An aspartate on a loop of the target, a DUF4440 domain-containing protein from Chromobacterium, marked the place where the two chains of an antibody Fv met its surface. In the starting design the light chain hydrogen-bonded to that aspartate, while the heavy chain spread over the neighboring helix, strands and loops.

Target: MEDTDRLYRHLIDKEAALLTKAIRRDVAMLDRMIADDFLEFGASGTAFGKREVLQQLPAAEDGPAIHAQDFQARRLGEDVVQITFKSVRAPASSAPRYTLRSSIWRRRDNAWQMVFHQGTVTEPFAVV

Starting Fv: VH: EVQLVESGGGLVQPGGSLKLSCAASGFTFSSYAMNWVRQAPGKGLEWVARIFTYVADFDTYYADSVKDRFTISRDDSKNTAYLQMNNLKTEDTAVYYCARDPSESRPGIAYWGQGTLVTVSS VL: QTVVTQEPSLTVSPGGTVTLTCGSSTGAVTDDNHPNWVQQKPGQAPRGLIGSTSNRVSGTPARFSGSLLGGKAALTLSGVQPEDEAEYYCLLNYGGVWVFGGGTKLTVL

Predicted starting complex, target first:
Amino acid sequence: MEDTDRLYRHLIDKEAALLTKAIRRDVAMLDRMIADDFLEFGASGTAFGKREVLQQLPAAEDGPAIHAQDFQARRLGEDVVQITFKSVRAPASSAPRYTLRSSIWRRRDNAWQMVFHQGTVTEPFAVV
Amino acid sequence: EVQLVESGGGLVQPGGSLKLSCAASGFTFSSYAMNWVRQAPGKGLEWVARIFTYVADFDTYYADSVKDRFTISRDDSKNTAYLQMNNLKTEDTAVYYCARDPSESRPGIAYWGQGTLVTVSS
Amino acid sequence: QTVVTQEPSLTVSPGGTVTLTCGSSTGAVTDDNHPNWVQQKPGQAPRGLIGSTSNRVSGTPARFSGSLLGGKAALTLSGVQPEDEAEYYCLLNYGGVWVFGGGTKLTVL
């Protein structure tokens, strides 16, 4: 396997872990995985940074389970990887929300952190 | 001081609709998840709906008893939460409270308004 | 159907200690259920006392403490005062859905 393929699997695993309840309630782990200059454009049309994520995301642990699929990764530079995927809220809500997602991961000091995330609401897709 | 003031209750016939409002003050409204809880006359408390903040893309949850009939929403620019109630039934008769989480990071139902009465009757 | 179970009523003398419990039909109650406790006096809106198992809501008297005990959430009142006579509800979270218990009527005699 190529070192690039191993890196992509590693970063996709980190991306998927951020969707889990265990990681979302672990403020120390969130702090390590998210860059200090992190920016998100939320699917609801809001913009926020790392402070809001660390402060509020532990309470959102009670939110719907997030299913993610169709992960793809591509290297934009030696220290920069883009990950794209599709997500849907678990069917506990009366209206599932389908979202296209893009993240930028950056290596600094031998650590990869998410520096950017964007969600875009889309039409329903087949859930696998 | 955290304040939550519900309004919009009243008398409505079965099959009708009503929209409740919850005006919030004394805290950063946009940073907290919000809930609706109801209490039928002489009965206990029943959770109705919950809406998260923009950090969780305003995710919503509903009790099975109101799913597909009620819609929770919020307008952070107005510091207001809403409950749109459609196809009302007599069993929806209750005092409706809005409520806030205990903190930004801890889920729960800790700070309550005074309630607004909804009566569904022929 | 998920059921949250509380004692229907309990009686305690002023200055005494009483423990209210909150059980789940799905199994043992854990921190992942985010147990909360709410007080309601006759003719009044409810008031939050305890969030996330043991965390006192601002303004909750120190005589109220929350814990996990024997696979249930527990609310312990030590040094009960006459004004603690009220109905006490617990609520548990199940994957984003909240379920209230039936409430415990606490009588202080």

All structures and binding changes here were predicted by computer, and none was measured at the bench. Each variant was built on the best design so far, called the template, and compared with it. Numbering runs sequentially along each chain rather than following an antibody scheme.

Heavy-chain S105->D, in CDR-H3, was predicted to impair binding severely. The serine had made a backbone-to-backbone hydrogen bond with target A59, and with aspartate the antibody could not be placed reliably. Aspartate has the same backbone atoms, so its extra bulk or charge was the likely problem.

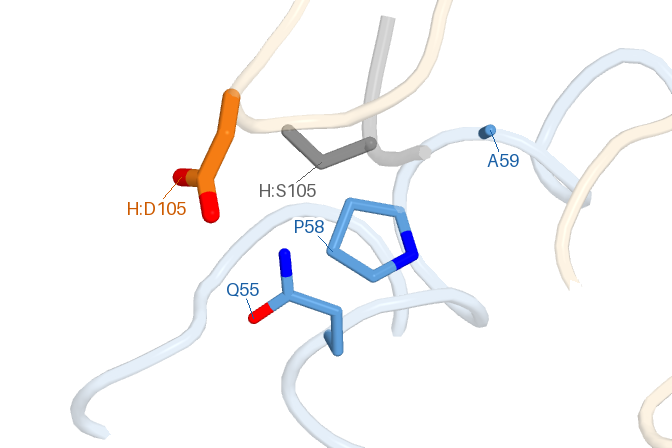
Heavy-chain S105->D overlaid on the template's pose near target Q55, P58 and A59, with the old side chain gray, the new one orange and target residues blue. Each close-up shows one of several predicted models, with close polar atoms joined by dashes; a bond that most other predictions lack is treated as absent in the text.

With heavy-chain D59->L, in CDR-H2, computed binding went far down. The aspartate had rested against target P64 and formed a salt bridge with target R89. Leucine is similar in shape but cannot pair with an arginine's charge, which may be why no dependable complex emerged.

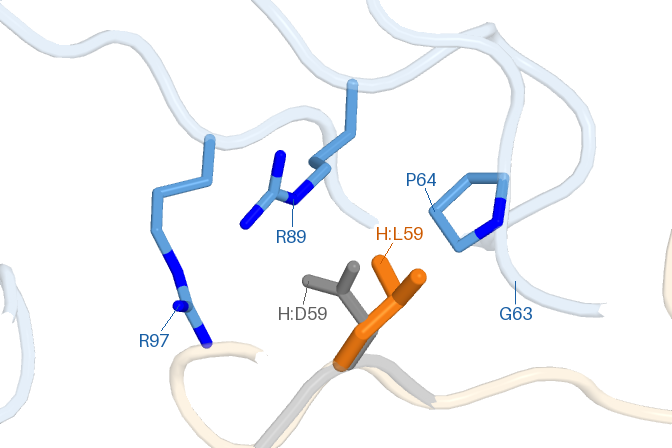
Heavy-chain D59->L overlaid on the template's pose, with target P64, R89 and R97.

Heavy-chain R50->N, also in CDR-H2, brought a large predicted loss. The arginine had only grazed target A59, yet without it the binding mode became uncertain. So faint a contact does not explain the result.

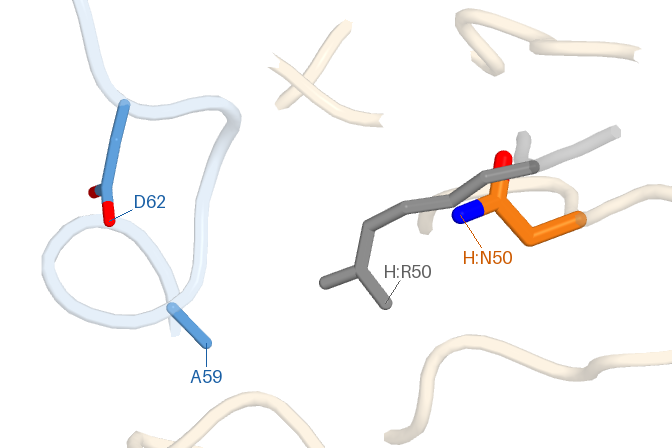
Heavy-chain R50->N beside target A59 and D62.

The modelled interface deteriorated sharply with heavy-chain F52->Y. This CDR-H2 ring had lain against target A60 and G63, and the variant had no trustworthy placement. Such small residues let a ring approach the backbone closely, perhaps leaving no room for an added hydroxyl.

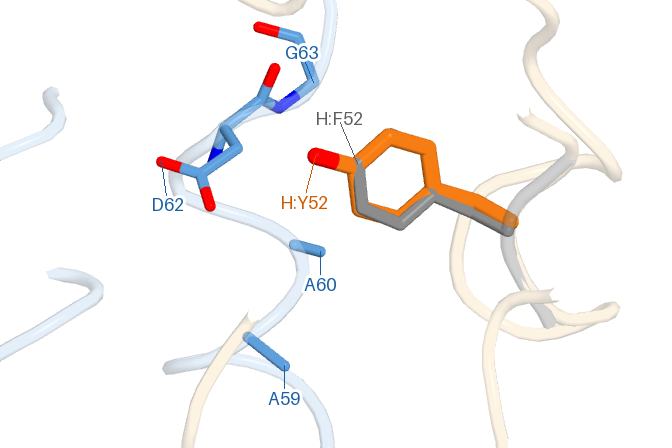
Heavy-chain F52->Y overlaid on the template's pose, with target A59, A60, D62 and G63.

Light-chain G95->D, in CDR-L3, was predicted to improve binding. Glycine had merely brushed target D62 and G63, whereas aspartate formed a salt bridge with target K21. Hydrogen bonds also appeared from light-chain N93 to target D62 and from the heavy-chain Y62 backbone to target S93. The new charge pair plausibly steadied the loop, and this variant became the template.

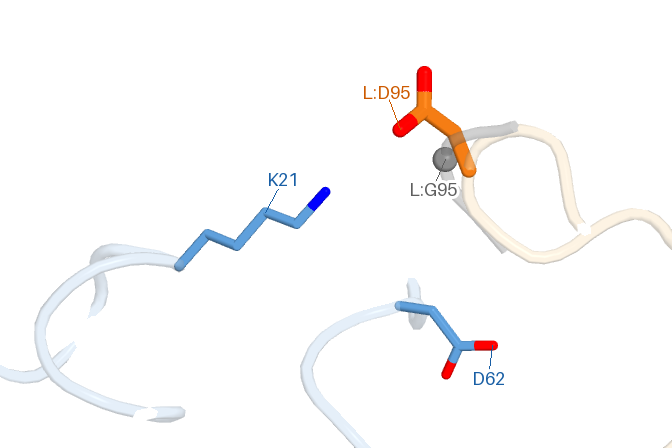
Light-chain G95->D with target K21 and D62.

The heavy-chain V55->N variant was predicted to bind far worse. In CDR-H2, valine had nestled among target F48, E52, Q56 and L57; with asparagine, the complex was poorly defined. Burying a polar amide against phenylalanine and leucine probably cost too much.

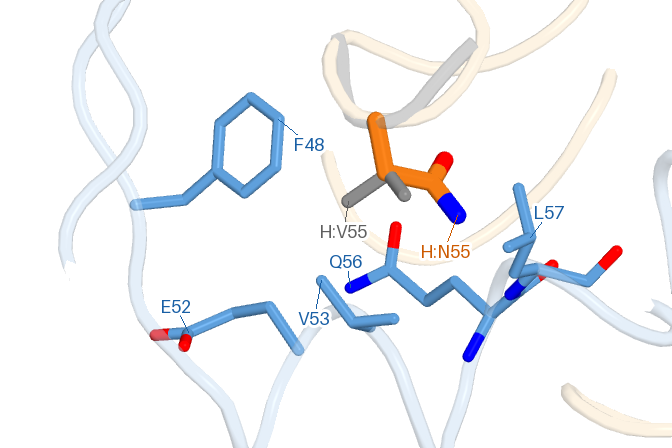
Heavy-chain V55->N overlaid on the template's pose, among target F48, E52, Q56 and L57.

Heavy-chain D57->S lowered computed binding. Although close to the like charge of target E40, this CDR-H2 aspartate had formed salt bridges with target R97 and R101 and a hydrogen bond to the target A43 backbone. Serine kept only a backbone hydrogen bond to R97. New packing of heavy-chain P107 on target A59 apparently did not compensate.

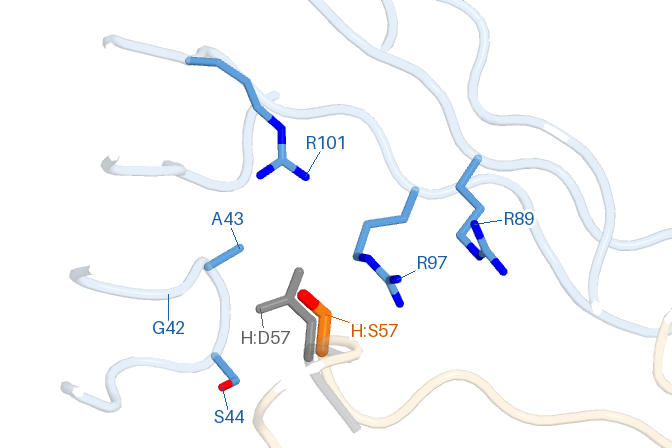
Heavy-chain D57->S with target A43, R97 and R101.

Heavy-chain D57->N gave a predicted loss as well. Asparagine packed against target A43 and S44 and hydrogen-bonded to their backbones, but the salt bridges were gone. Together with the serine result, this suggests that the negative charge mattered more than shape or hydrogen bonding.

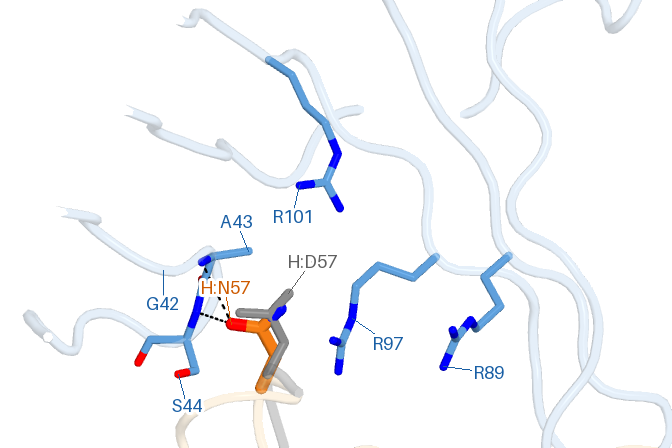
Heavy-chain D57->N with target A43, S44, R97 and R101.

Heavy-chain E104->R, in CDR-H3, left computed binding about the same. Both side chains only skimmed target Q55, Q56 and A59, which may be why a charge reversal was tolerated. Elsewhere, heavy-chain D57 traded its salt bridge with target R101 for a hydrogen bond to the target S44 backbone. The swap was not kept.

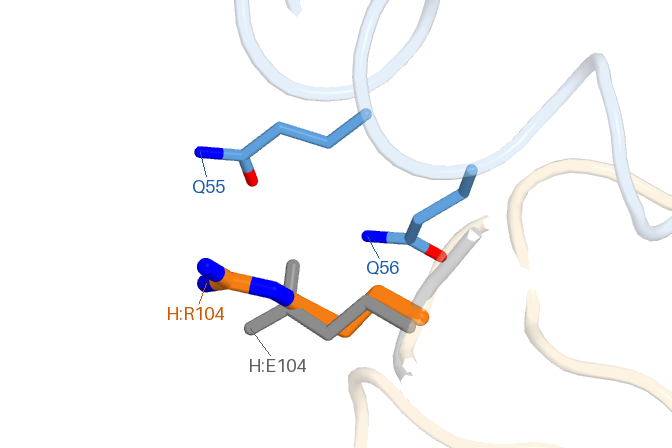
Heavy-chain E104->R near target Q55 and Q56.

Heavy-chain D59->H was predicted to impair binding greatly. In this template the aspartate paired with target R89 and R97, and histidine left the antibody without a convincing position. Histidine is mostly neutral, so it points to the same cause as leucine did: the arginines lost an acidic partner.

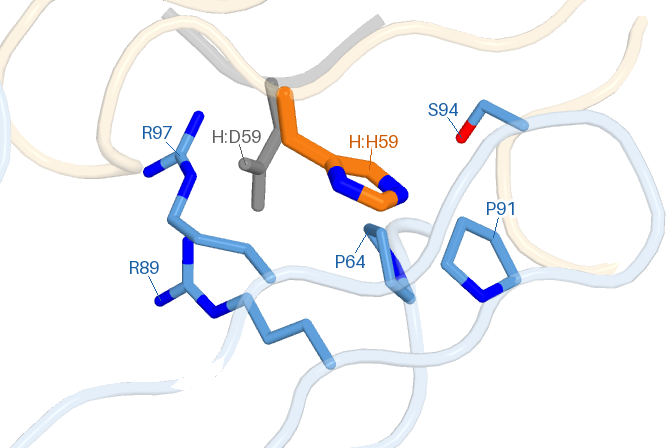
Heavy-chain D59->H overlaid on the template's pose, with target P64, R89 and R97.

With heavy-chain F58->H, in CDR-H2, the modelled interface held steady. Phenylalanine had leaned on target S44 and T46, and histidine retained the S44 contact. The T46 contact therefore seemed dispensable, though the template kept its phenylalanine.

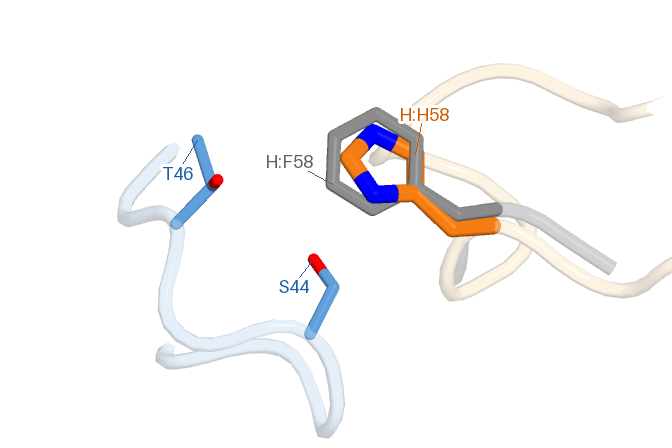
Heavy-chain F58->H beside target S44 and T46.

Computed binding fell steeply with heavy-chain Y54->L, in the same loop. Leucine still touched target T46 and F48 but lacked tyrosine's packing on target E52 and hydrogen bond to target Q56. Hydrogen bonds from heavy-chain K67 to target A92 and heavy-chain S105 to target A59 also vanished, hinting that the tyrosine helped seat the whole heavy chain.

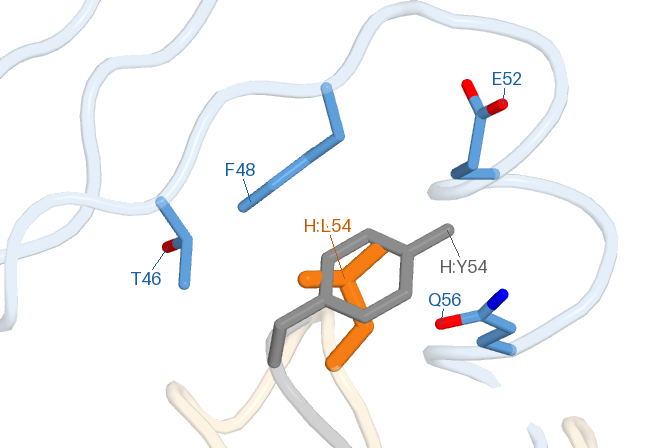
Heavy-chain Y54->L with target T46, F48, E52 and Q56.

Heavy-chain S31->L, in CDR-H1, made little predicted difference. Serine had scarcely reached target Q56, and leucine only grazed it and target Q55, apparently too far out to matter. Heavy-chain Y62 gained packing on target S93, while heavy-chain S105 lost its backbone bond to target A59. The template stayed as it was.

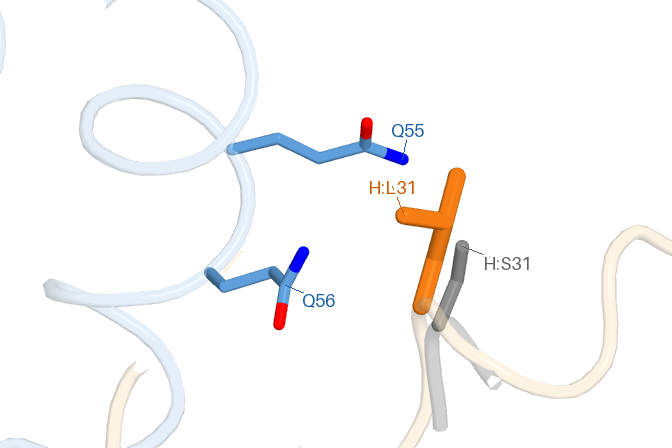
Heavy-chain S31->L near target Q55 and Q56.

Heavy-chain D101->N, in CDR-H3, produced a predicted gain. The aspartate had no consistent target contact, and asparagine made only a glancing one with target A59. Heavy-chain F52 gained packing on that alanine, while heavy-chain P107 lost its contact with target D62. These shifts do not clearly explain the gain, which may have been an indirect effect of removing a charge. The swap was carried forward.

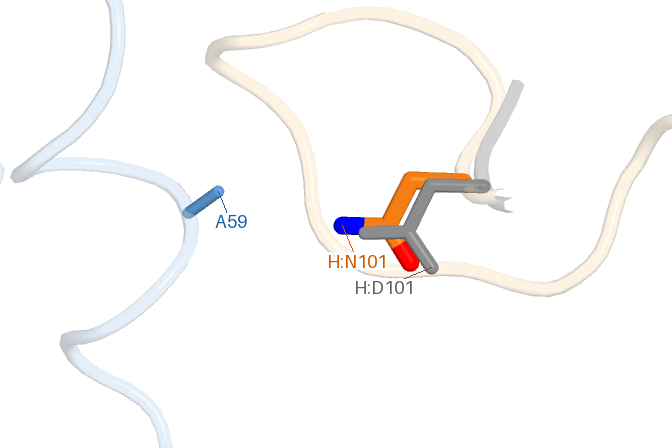
Heavy-chain D101->N near target A59.

The heavy-chain S105->W variant was predicted to bind much worse. Serine's backbone had bonded to those of target Q55 and A59. Tryptophan kept the A59 bond and rested on target P58, but the Q55 bond went, as did the packing of heavy-chain F52 on A59. Like aspartate earlier, it may have been too large for so close an approach.

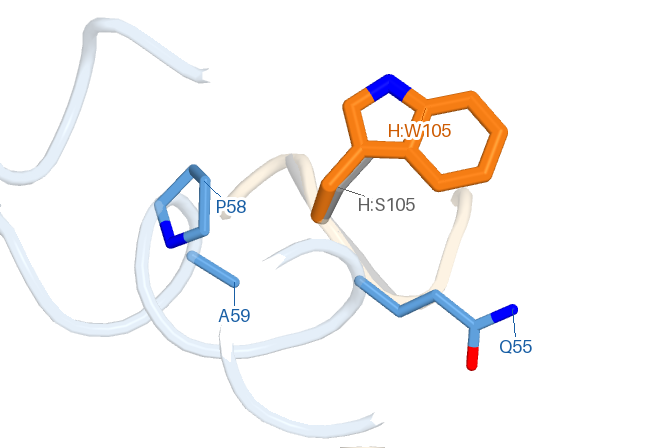
Heavy-chain S105->W with target Q55, P58 and A59.

Computed binding hardly moved with heavy-chain F58->Y. Phenylalanine in this template lay against target S44, and tyrosine reached target T46 as well. As with histidine, the T46 contact seemed to count for little, and the swap was not adopted.

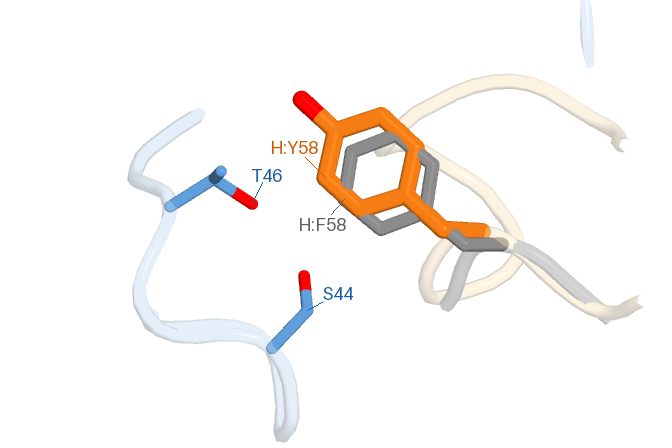
Heavy-chain F58->Y beside target S44 and T46.

With light-chain H34->Y, in CDR-L1, the modelled interface improved. Histidine by now made only slight contact with target D62, whereas tyrosine packed against it and hydrogen-bonded to target R25. Its longer reach probably let it serve both partners. Heavy-chain P107 regained contact with target D62, heavy-chain D57 lost its backbone hydrogen bond to target R97, and the swap was kept.

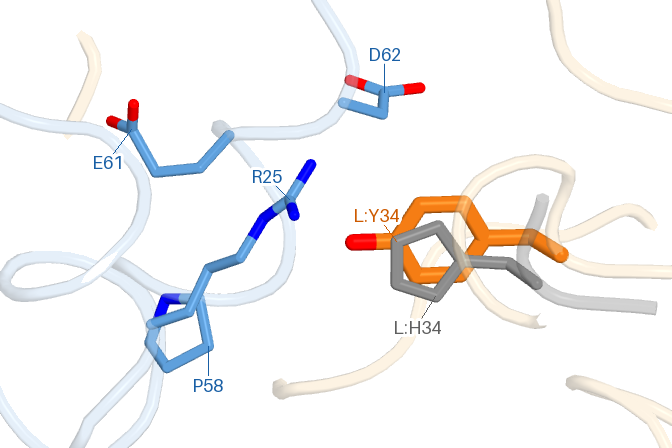
Light-chain H34->Y with target R25, P58, E61 and D62.

The best design overall combined light-chain H34->Y/G95->D with heavy-chain D101->N. It was predicted to bind far better than the start, and its interface was modelled with confidence.

Final Fv: VH: EVQLVESGGGLVQPGGSLKLSCAASGFTFSSYAMNWVRQAPGKGLEWVARIFTYVADFDTYYADSVKDRFTISRDDSKNTAYLQMNNLKTEDTAVYYCARNPSESRPGIAYWGQGTLVTVSS VL: QTVVTQEPSLTVSPGGTVTLTCGSSTGAVTDDNYPNWVQQKPGQAPRGLIGSTSNRVSGTPARFSGSLLGGKAALTLSGVQPEDEAEYYCLLNYDGVWVFGGGTKLTVL

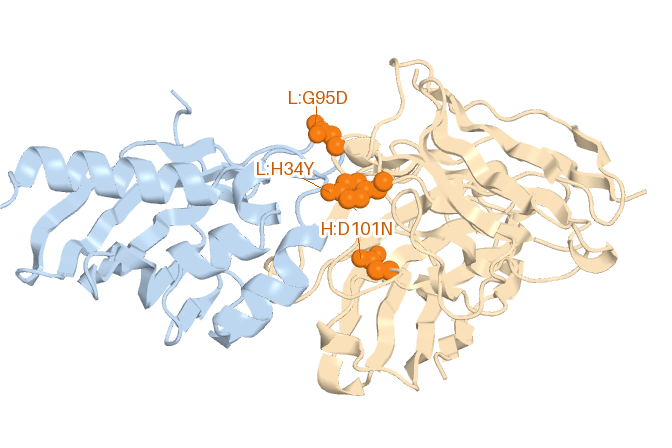
The final complex, with the target pale blue, the binder pale orange and the side chains that differ from the start as orange spheres.

Against this target, the predictions favor a CDR-H2 that combines close packing with negative charge. That means heavy-chain F52 against target A59 and A60, heavy-chain Y54 and V55 on the patch around target F48, and aspartates at heavy-chain 57 and 59 facing target R97 and its neighboring arginines. They also favor keeping heavy-chain R50, which formed a salt bridge with target D62 in the final complex. In CDR-H3, they prefer a small serine at 105, where backbone meets backbone, and asparagine over aspartate at 101.

On the light chain, they favor a tyrosine at 34 that spans target R25 and D62, and an aspartate at 95, although its salt bridge with target K21 had given way to packing on target P64 by the end. Heavy-chain 31, 58 and 104 tolerated the swaps tried, with no predicted benefit. The changes to avoid are all on the heavy chain: neutralizing the CDR-H2 charges, adding a hydroxyl at 52, trading the ring at 54 for leucine, making 55 polar, or enlarging 105.